Scientist: The target is the fruit fly transcription factor Enhancer of yellow 2. Its sequence is: MPNSKETGTDPDPVDDLKLSGSDSVALKDLLQKRLLECGWRKDIEEMIRHTIEERGVANLSRDQLAAEIVPHARALVPDVIKKEMLMRVRAALESSLPPEKN

The starting antibody Fv is: VH: EVQLVESGGGLVQPGGSLRLSCAASGFYFKIYVMNWVRQAPGKGLEWVGEIKIKANSYTTHYAESVKGRFTISRDDSKNSLYLQMNSLKTEDTAVYYCARPEIRGIGGGYILSGFDPWGQGTTVTVSS VL: DIVMTQTPLSLSVTPGQPASISCKSSQSLVLSEGITLLNWVLQKPGQSPQRLIYEVSKRASGVPDRFSGSGSGTDFTLKISRVEAEDVGVYYCMQLFSLPTFGQGTKLEIK

Co-folded model of the target and the binder:
């Protein structure tokens, strides 16, 4: 998912790796599936509805709405899903390391 | 209008129990971490604890002074926050406020940027 | 727990004169992204607390520009350039870097 700027200056081999394109797509698809299953999208839709009702349609630009919604949408990602995704990212990165030598 | 209204305060004897409520309106309550803050008569503000949201498994944290005696809970379907206070001491005498943290986006994440709003407070008096 | 220490604890100011309140934290309040999670809260007599300043120097909505915040790391200052009668109350610094803690408060009075 993140693809840059997560630089360790003194590397663990895992810290220096990037996800492959196919692993990145698979992990994004899984994340989307997990978020749909837990009702994350429904909560965001309700949050948008509440914001529009509070402010009125005429008083909100698209950018203003996004600025309010996006931080909350990130905060709404369940911890259990974050933990699963991190575990799978780490596993995918570790599988790209060379096998241990004999 | 965004509002928080506390209730359930009163007079109670040491060792007793009391349950406070905080009713929220005008915002989507279930997506906000919620806090309790108290103020003893003539004293400063003291954070009591927090309860996080469903995404965080409703994890709670408490100030050391109340840990083990106070329990924070919430009912998102009722837009309500609760504080169960057990084994009350005279030092627990205070006005109790509920407070909502604000969220601000930063880069790919978010931060909490203060408490807004605060409720009007409900008074708890622990006395023999 | 992060300890927040305010000085002075009481301040008496002639109207129109400046006021300055210091707050020190027992450890840095700076996130890795450079953002500092220090707030100032005002409680006017007989009222609930209200947010005054967030992120060291950002004024909450409706706060006059005579209020300014500054500081770095562990040392913070709230300044009022010209104190007015409506500024009377108790000022608290508060950190949100970890579990919230408050300073002891500074009571501002008009003399």
């Amino acid at each position: 998912m993140p693809n840059s700027k997560e630089t360790g200056t003194d590397p663990d081999p895992v810290d220096d790796l990037k996800l492959s394109g196919s692993d990145s797509v698979a992990l994004k698809d899984l994340l989307q599936k997990r978020l749909l299953e837990c009702g994350w999208r429904k909560d965001i839709e309700e949050m948008i509805r509440h914001t529009i009702e509070e402010r009125g349609v005429a008083n909100l630009s698209r950018d203003q709405l996004a600025a309010e919604i996006v931080p909350h949408a990130r905060a709404l990602v369940p911890d259990v899903i974050k933990k699963e995704m991190l575990m799978r990212v780490r596993a995918a990165l570790e599988s790209s390391l060379p096998p241990e030598k004999n | 209008e965004v509002q928080l209204v506390e209730s359930g305060g009163g007079l109670v004897q040491p060792g007793g129990s009391l349950r406070l409520s905080c009713a929220a309106s005008g915002f989507y309550f279930k997506i906000y971490v919620m806090n309790w803050v108290r103020q003893a008569p003539g004293k400063g503000l003291e954070w009591v604890g927090e309860i996080k949201i469903k995404a965080n498994s409703y994890t709670t944290h408490y100030a050391e002074s109340v840990k083990g005696r106070f329990t924070i809970s919430r009912d998102d379907s009722k837009n309500s926050l609760y504080l169960q206070m057990n084994s009350l001491k005279t030092e627990d005498t205070a006005v109790y406020y509920c407070a909502r943290p604000e969220i601000r986006g930063i880069g790919g994440g978010y931060i909490l940027s203060g408490f807004d709003p605060w409720g009007q407070g409900t008074t708890v008096t622990v006395s023999s | 727990d992060i300890v927040m220490t305010q000085t002075p604890l009481s301040l008496s100011v002639t109207p129109g004169q400046p006021a300055s309140i210091s707050c020190k934290s027992s450890q840095s309040l700076v996130l890795s992204e450079g953002i500092t999670l220090l707030n100032w809260v005002l409680q006017k007599p007989g009222q609930s607390p209200q947010r005054l300043i967030y992120e060291v120097s950002k004024r909450a909505s409706g706060v006059p520009d005579r209020f300014s915040g500054s500081g770095s790391g562990t040392d913070f200052t709230l300044k009022i350039s010209r104190v007015e009668a409506e500024d009377v109350g108790v000022y608290y610094c508060m950190q949100l870097f970890s579990l919230p803690t408050f300073g002891q408060g500074t009571k501002l009075e008009i003399k």

Where does it sit?

Colleague: On a helical surface, with VH loops covering target Met47, Pro71, His72, Ala75 and Leu76 and making polar contacts to Asp43, Arg74 and Asp79. Numbering is sequential along each chain. Every structure and binding outcome here is computed rather than measured.

Scientist: What happens in the opening round, VH K30V/I103Y?

Colleague: VH Lys30 forms a salt bridge with target Asp43, and VH Ile103 rests against target Pro71 and His72. Predicted binding is greatly reduced, and no reliable pose emerges. Lost charge pairing or added bulk could be responsible.

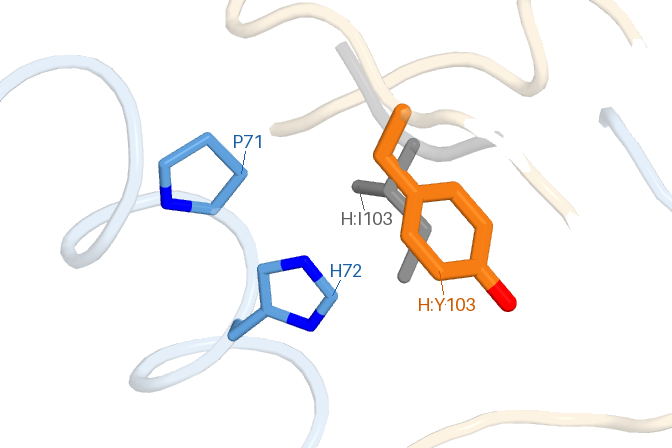
VH I103Y beside target Pro71 and His72, with the old side chain gray, the new one orange and target residues blue. The close-ups each come from a single predicted structure, whose polar contacts are dashed; a bond that most other predictions lack is treated as absent in the text.

Scientist: And VL L31R?

Colleague: VL Leu31 has no lasting target contact. Predicted binding is essentially unchanged. Arginine finds no partner either, so the starting design remains the baseline.

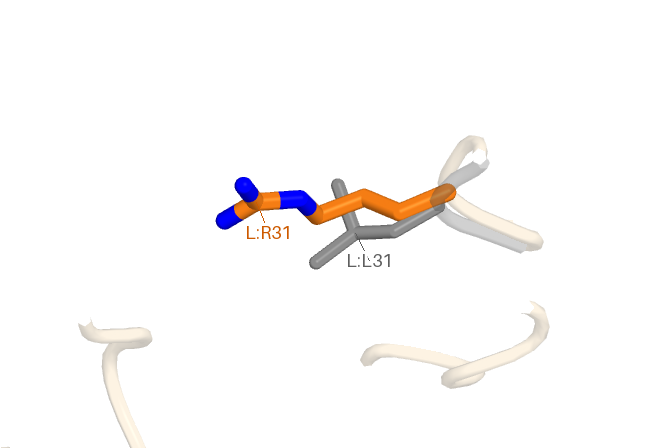
VL L31R, with no target residue close enough to draw.

Scientist: What about VH A55Y?

Colleague: VH Ala55 lies against target Leu76 and hydrogen-bonds to target Asp79, backbone to backbone. The swap is predicted to weaken binding. The pose becomes uncertain, perhaps because a ring cannot fit where the backbones meet.

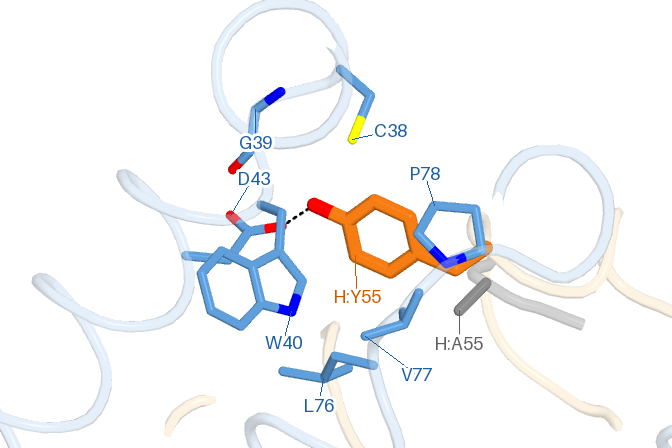
VH A55Y near target Trp40, Asp43 and Leu76.

Scientist: How does VH V33I fare?

Colleague: VH Val33 makes no consistent target contact. Predicted binding stays about level. Isoleucine adds no contact, and the hydrogen bond from VH Asn56 to target Asp79 disappears at little apparent cost. Valine stays.

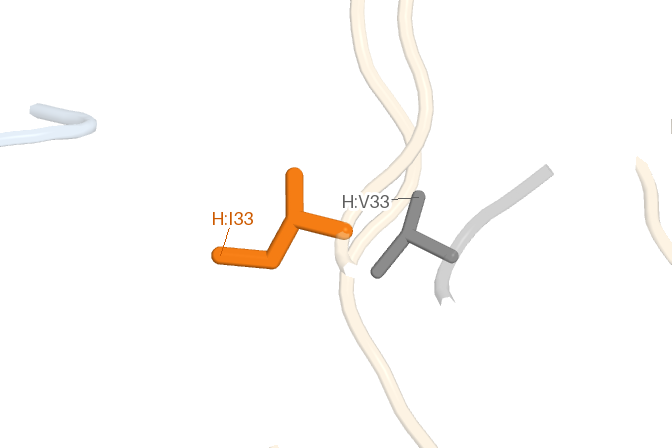
VH V33I, with no target residue in drawing range.

Scientist: And VH I53V?

Colleague: VH Ile53 grazes target Ala75 and Leu76. Predicted binding is reduced. The shorter valine no longer reliably reaches them, suggesting that even this light hydrophobic contact helps.

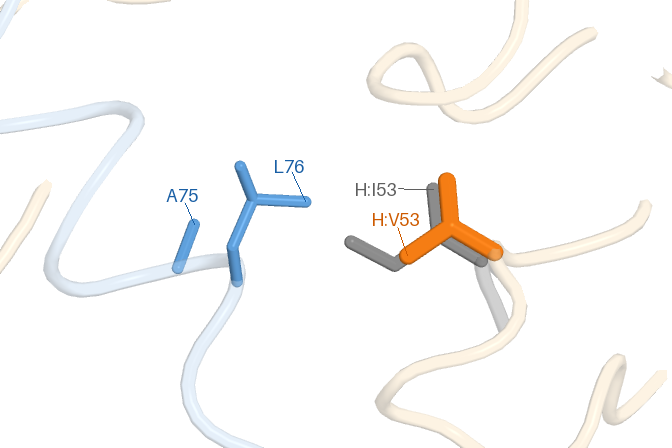
VH I53V beside target Ala75 and Leu76.

Scientist: What does VH Y28K/Y110D do?

Colleague: VH Tyr28 hydrogen-bonds to target Asp43 and lies across it, Glu46, Met47 and His50, while VH Tyr110 covers target Ala75. The pair is predicted to weaken binding sharply, leaving no dependable pose. Trading broad aromatic surfaces for charges probably costs packing, though neither swap can be singled out.

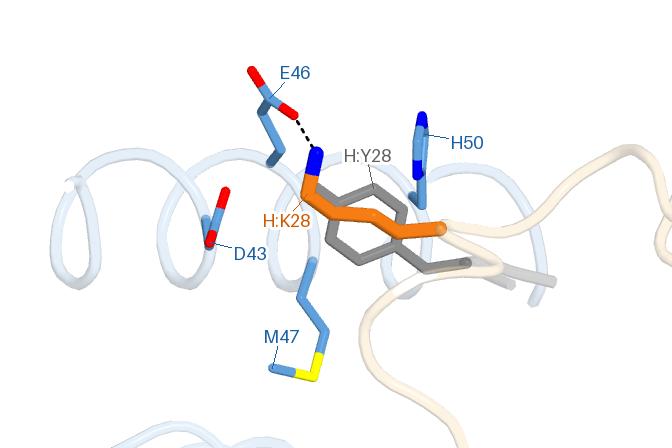
VH Y28K with target Asp43, Glu46, Met47 and His50.

Scientist: What about VH A55K?

Colleague: This again replaces the alanine against target Leu76 and Asp79. Predicted binding is greatly reduced, with no settled pose. Lysine might seem suited to the nearby aspartate, but together with the tyrosine result, this suggests there is room only for a small residue.

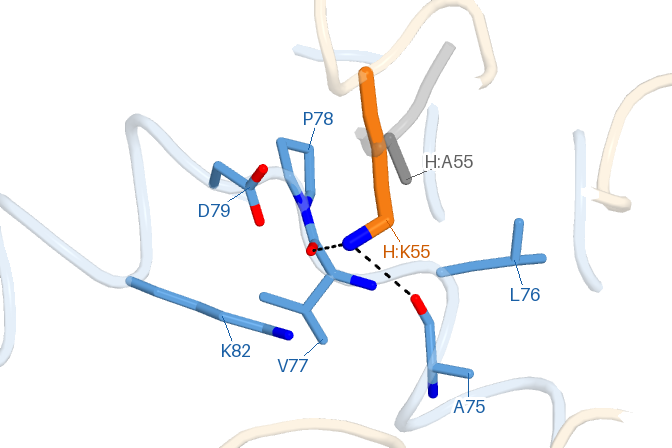
VH A55K near target Leu76, Asp79 and Lys82.

Scientist: And VH P101L?

Colleague: VH Pro101, in CDR-H3, has no lasting target contact. Predicted binding is improved, making this the new baseline. Leucine has no such contact either, so contacts don't explain the gain. Removing proline's backbone constraint may let the loop settle differently.

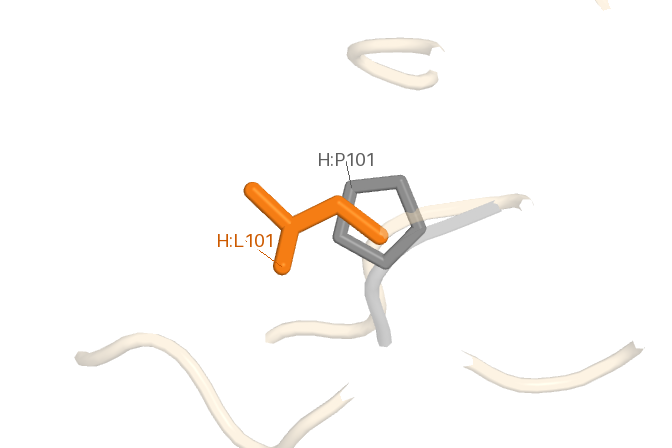
VH P101L, with the old binder overlaid on the new pose and no target residue near enough to draw.

Scientist: How does VH E50V/I103D compare with that?

Colleague: VH Glu50 has no regular target partner, while VH Ile103 sits against target Pro71 and His72. Predicted binding is much reduced, and the pose is unresolved. A carboxylate probably suits those rings poorly, although the swap at VH position 50 may contribute.

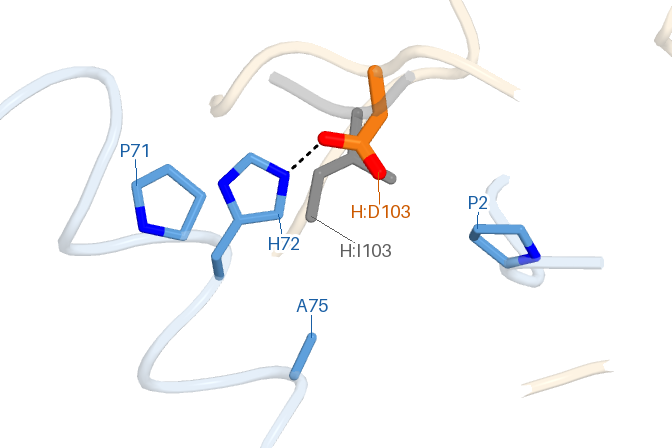
VH I103D near target Pro71, His72 and Ala75.

Scientist: What about VH Y110G?

Colleague: In this baseline, VH Tyr110 covers target Pro71 and Ala75. The swap is predicted to weaken binding severely. Glycine holds neither contact, the binder shifts, and VH Leu112 leaves target Asn3. The ring likely helps anchor CDR-H3.

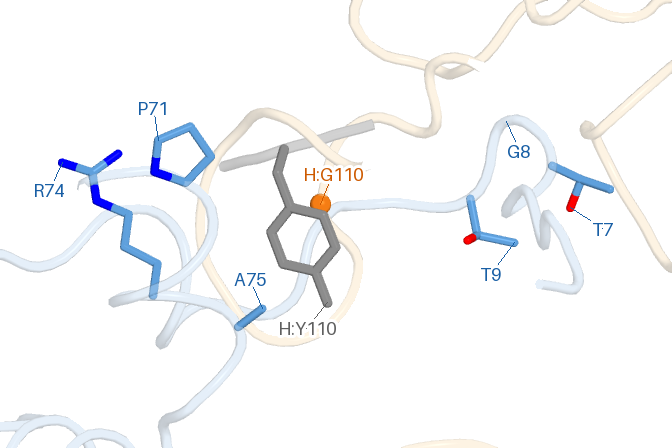
VH Y110G near target Pro71, Arg74 and Ala75.

Scientist: And the round with VH G107D/L112D?

Colleague: The backbone of VH Gly107 hydrogen-bonds to target Arg74, and VH Leu112 touches target Asn3. The pair is predicted to strengthen binding and joins the baseline. Neither aspartate makes a persistent contact at this stage, but the backbone of VH Gly109 now bonds to target Arg74. Negative charge may complement target Lys5 and Arg74, though neither swap is assessed alone.

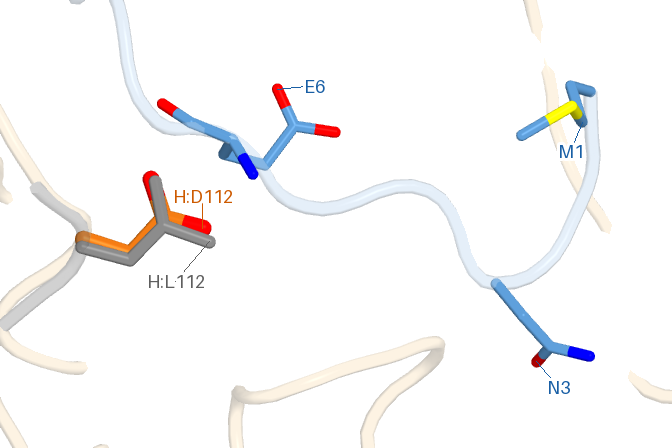
VH L112D near target Met1, Asn3 and Glu6.

Scientist: What happens with VH G109P/I111L?

Colleague: VH Gly109 supplies that backbone bond, while VH Ile111 has no stable target contact. Predicted binding is greatly reduced. Proline only brushes target Arg74, leucine gains no partner, the pose moves, and VH Tyr110 loses its contact with that arginine. Proline may forbid a loop shape that glycine allows, but the leucine could also matter.

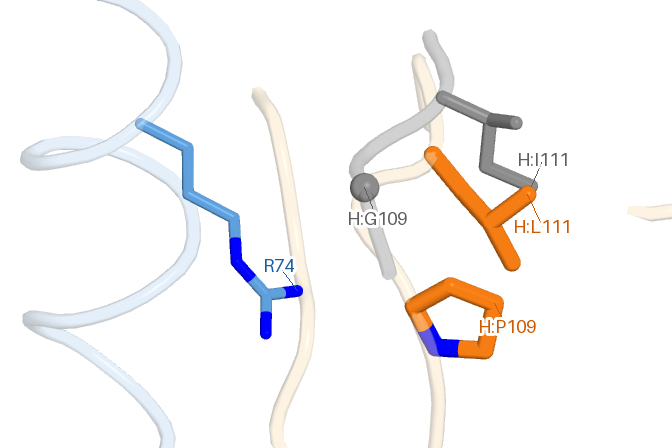
VH G109P/I111L near target Arg74, with the old binder overlaid on the new pose.

Scientist: And VH I31S?

Colleague: VH Ile31 nestles against target Met47, His72 and Leu76. Predicted binding is improved, and the swap is carried forward. Serine still touches target His72 and Leu76, and hydrogen-bonds to the histidine through both backbone and side chain.

Nearby, VH Tyr32 regains a hydrogen bond to target His72, VH Tyr28 gains one to the backbone of target Asp43, and VH Lys30 moves its salt bridge from target Asp43 to Glu46. A small polar residue seems to let CDR-H1 settle into a richer hydrogen-bond network.

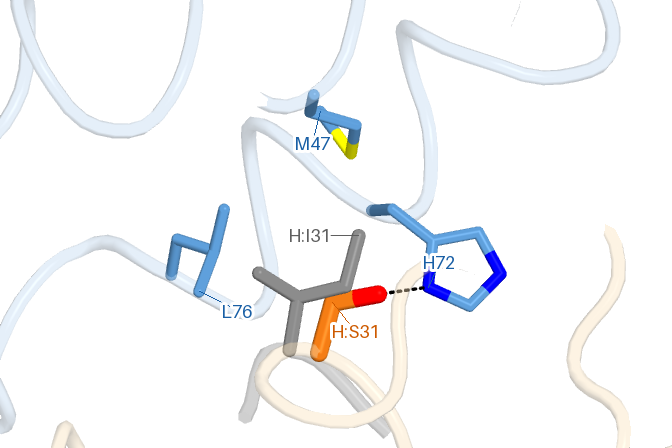
VH I31S with target Met47, His72 and Leu76.

Scientist: What about VH I103S/VL L37Q?

Colleague: VH Ile103 meets target Pro71 and His72, and VL Leu37 now lies against target Lys5. The pair is predicted to weaken binding greatly. Serine only skims the two rings, and glutamine holds no contact. The binder moves, separating VH Tyr110 from target Arg74, and VH Asp112 and VL Leu31 from their packing against target Lys5. Lost hydrophobic support at either position could explain it.

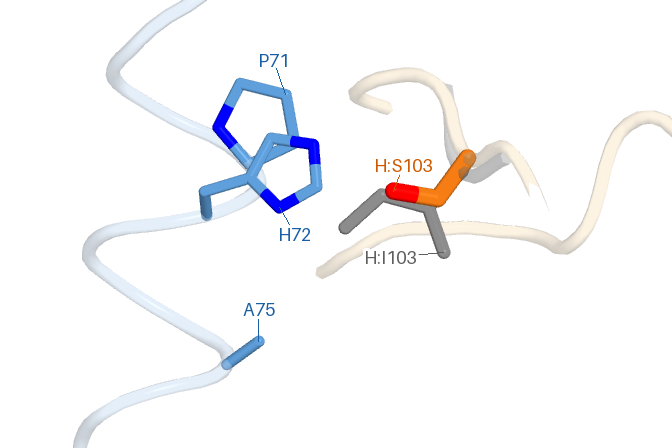
VH I103S near target Pro71, His72 and Ala75.

Scientist: And VL S98D?

Colleague: VL Ser98 lightly touches target Pro2 and Asn3. Predicted binding is about the same, so serine stays. Aspartate finds no partner, and target Lys5 loses its contacts with VH Asp112 and VL Leu31, including the salt bridge to the former. Those contacts may therefore contribute little.

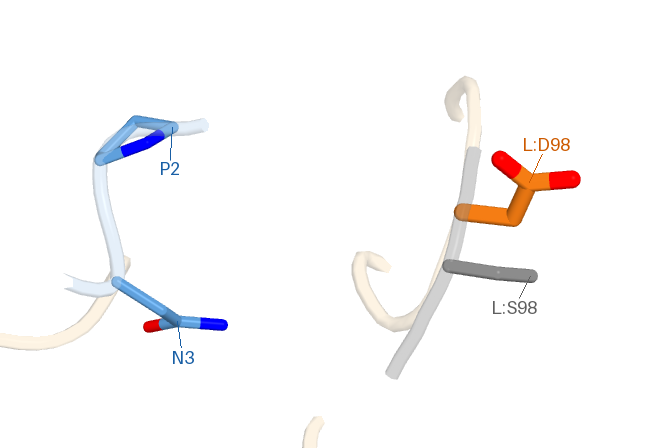
VL S98D near target Pro2 and Asn3.

Scientist: Which design is best overall?

Colleague: The one carrying VH I31S/P101L/G107D/L112D, with VL unchanged. Its predicted binding is greatly improved over the start, and its interface is modelled with confidence. Its sequence is: VH: EVQLVESGGGLVQPGGSLRLSCAASGFYFKSYVMNWVRQAPGKGLEWVGEIKIKANSYTTHYAESVKGRFTISRDDSKNSLYLQMNSLKTEDTAVYYCARLEIRGIDGGYIDSGFDPWGQGTTVTVSS VL: DIVMTQTPLSLSVTPGQPASISCKSSQSLVLSEGITLLNWVLQKPGQSPQRLIYEVSKRASGVPDRFSGSGSGTDFTLKISRVEAEDVGVYYCMQLFSLPTFGQGTKLEIK

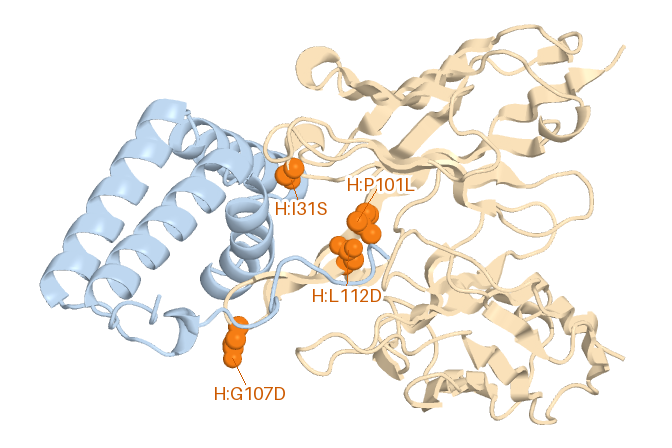
The final complex, with the target pale blue, the binder pale orange and side chains that differ from the start as orange spheres.

Scientist: So what does this target want from a binder?

Colleague: The predictions favor hydrogen bonds around target His72, from a small polar VH Ser31 and from VH Tyr32. They also favor aromatic VH Tyr110 against target Pro71, Arg74 and Ala75, hydrophobic VH Ile53 reaching target Ala75 and Leu76, and small VH Ala55 where the backbone meets target Asp79. Leucine is preferred to proline at VH 101, apparently for indirect reasons.

Paired swaps give less certain support to aromatic VH Tyr28, positive VH Lys30, aliphatic VH Ile103, flexible VH Gly109 and aspartates at VH 107 and 112. VL meets the target's N-terminal loop, where some contacts appear dispensable.

The predictions argue against enlarging VH Ala55, shortening VH Ile53 or removing the ring of VH Tyr110. They also suggest caution at VH Ile103, since every pair that replaces it fares much worse.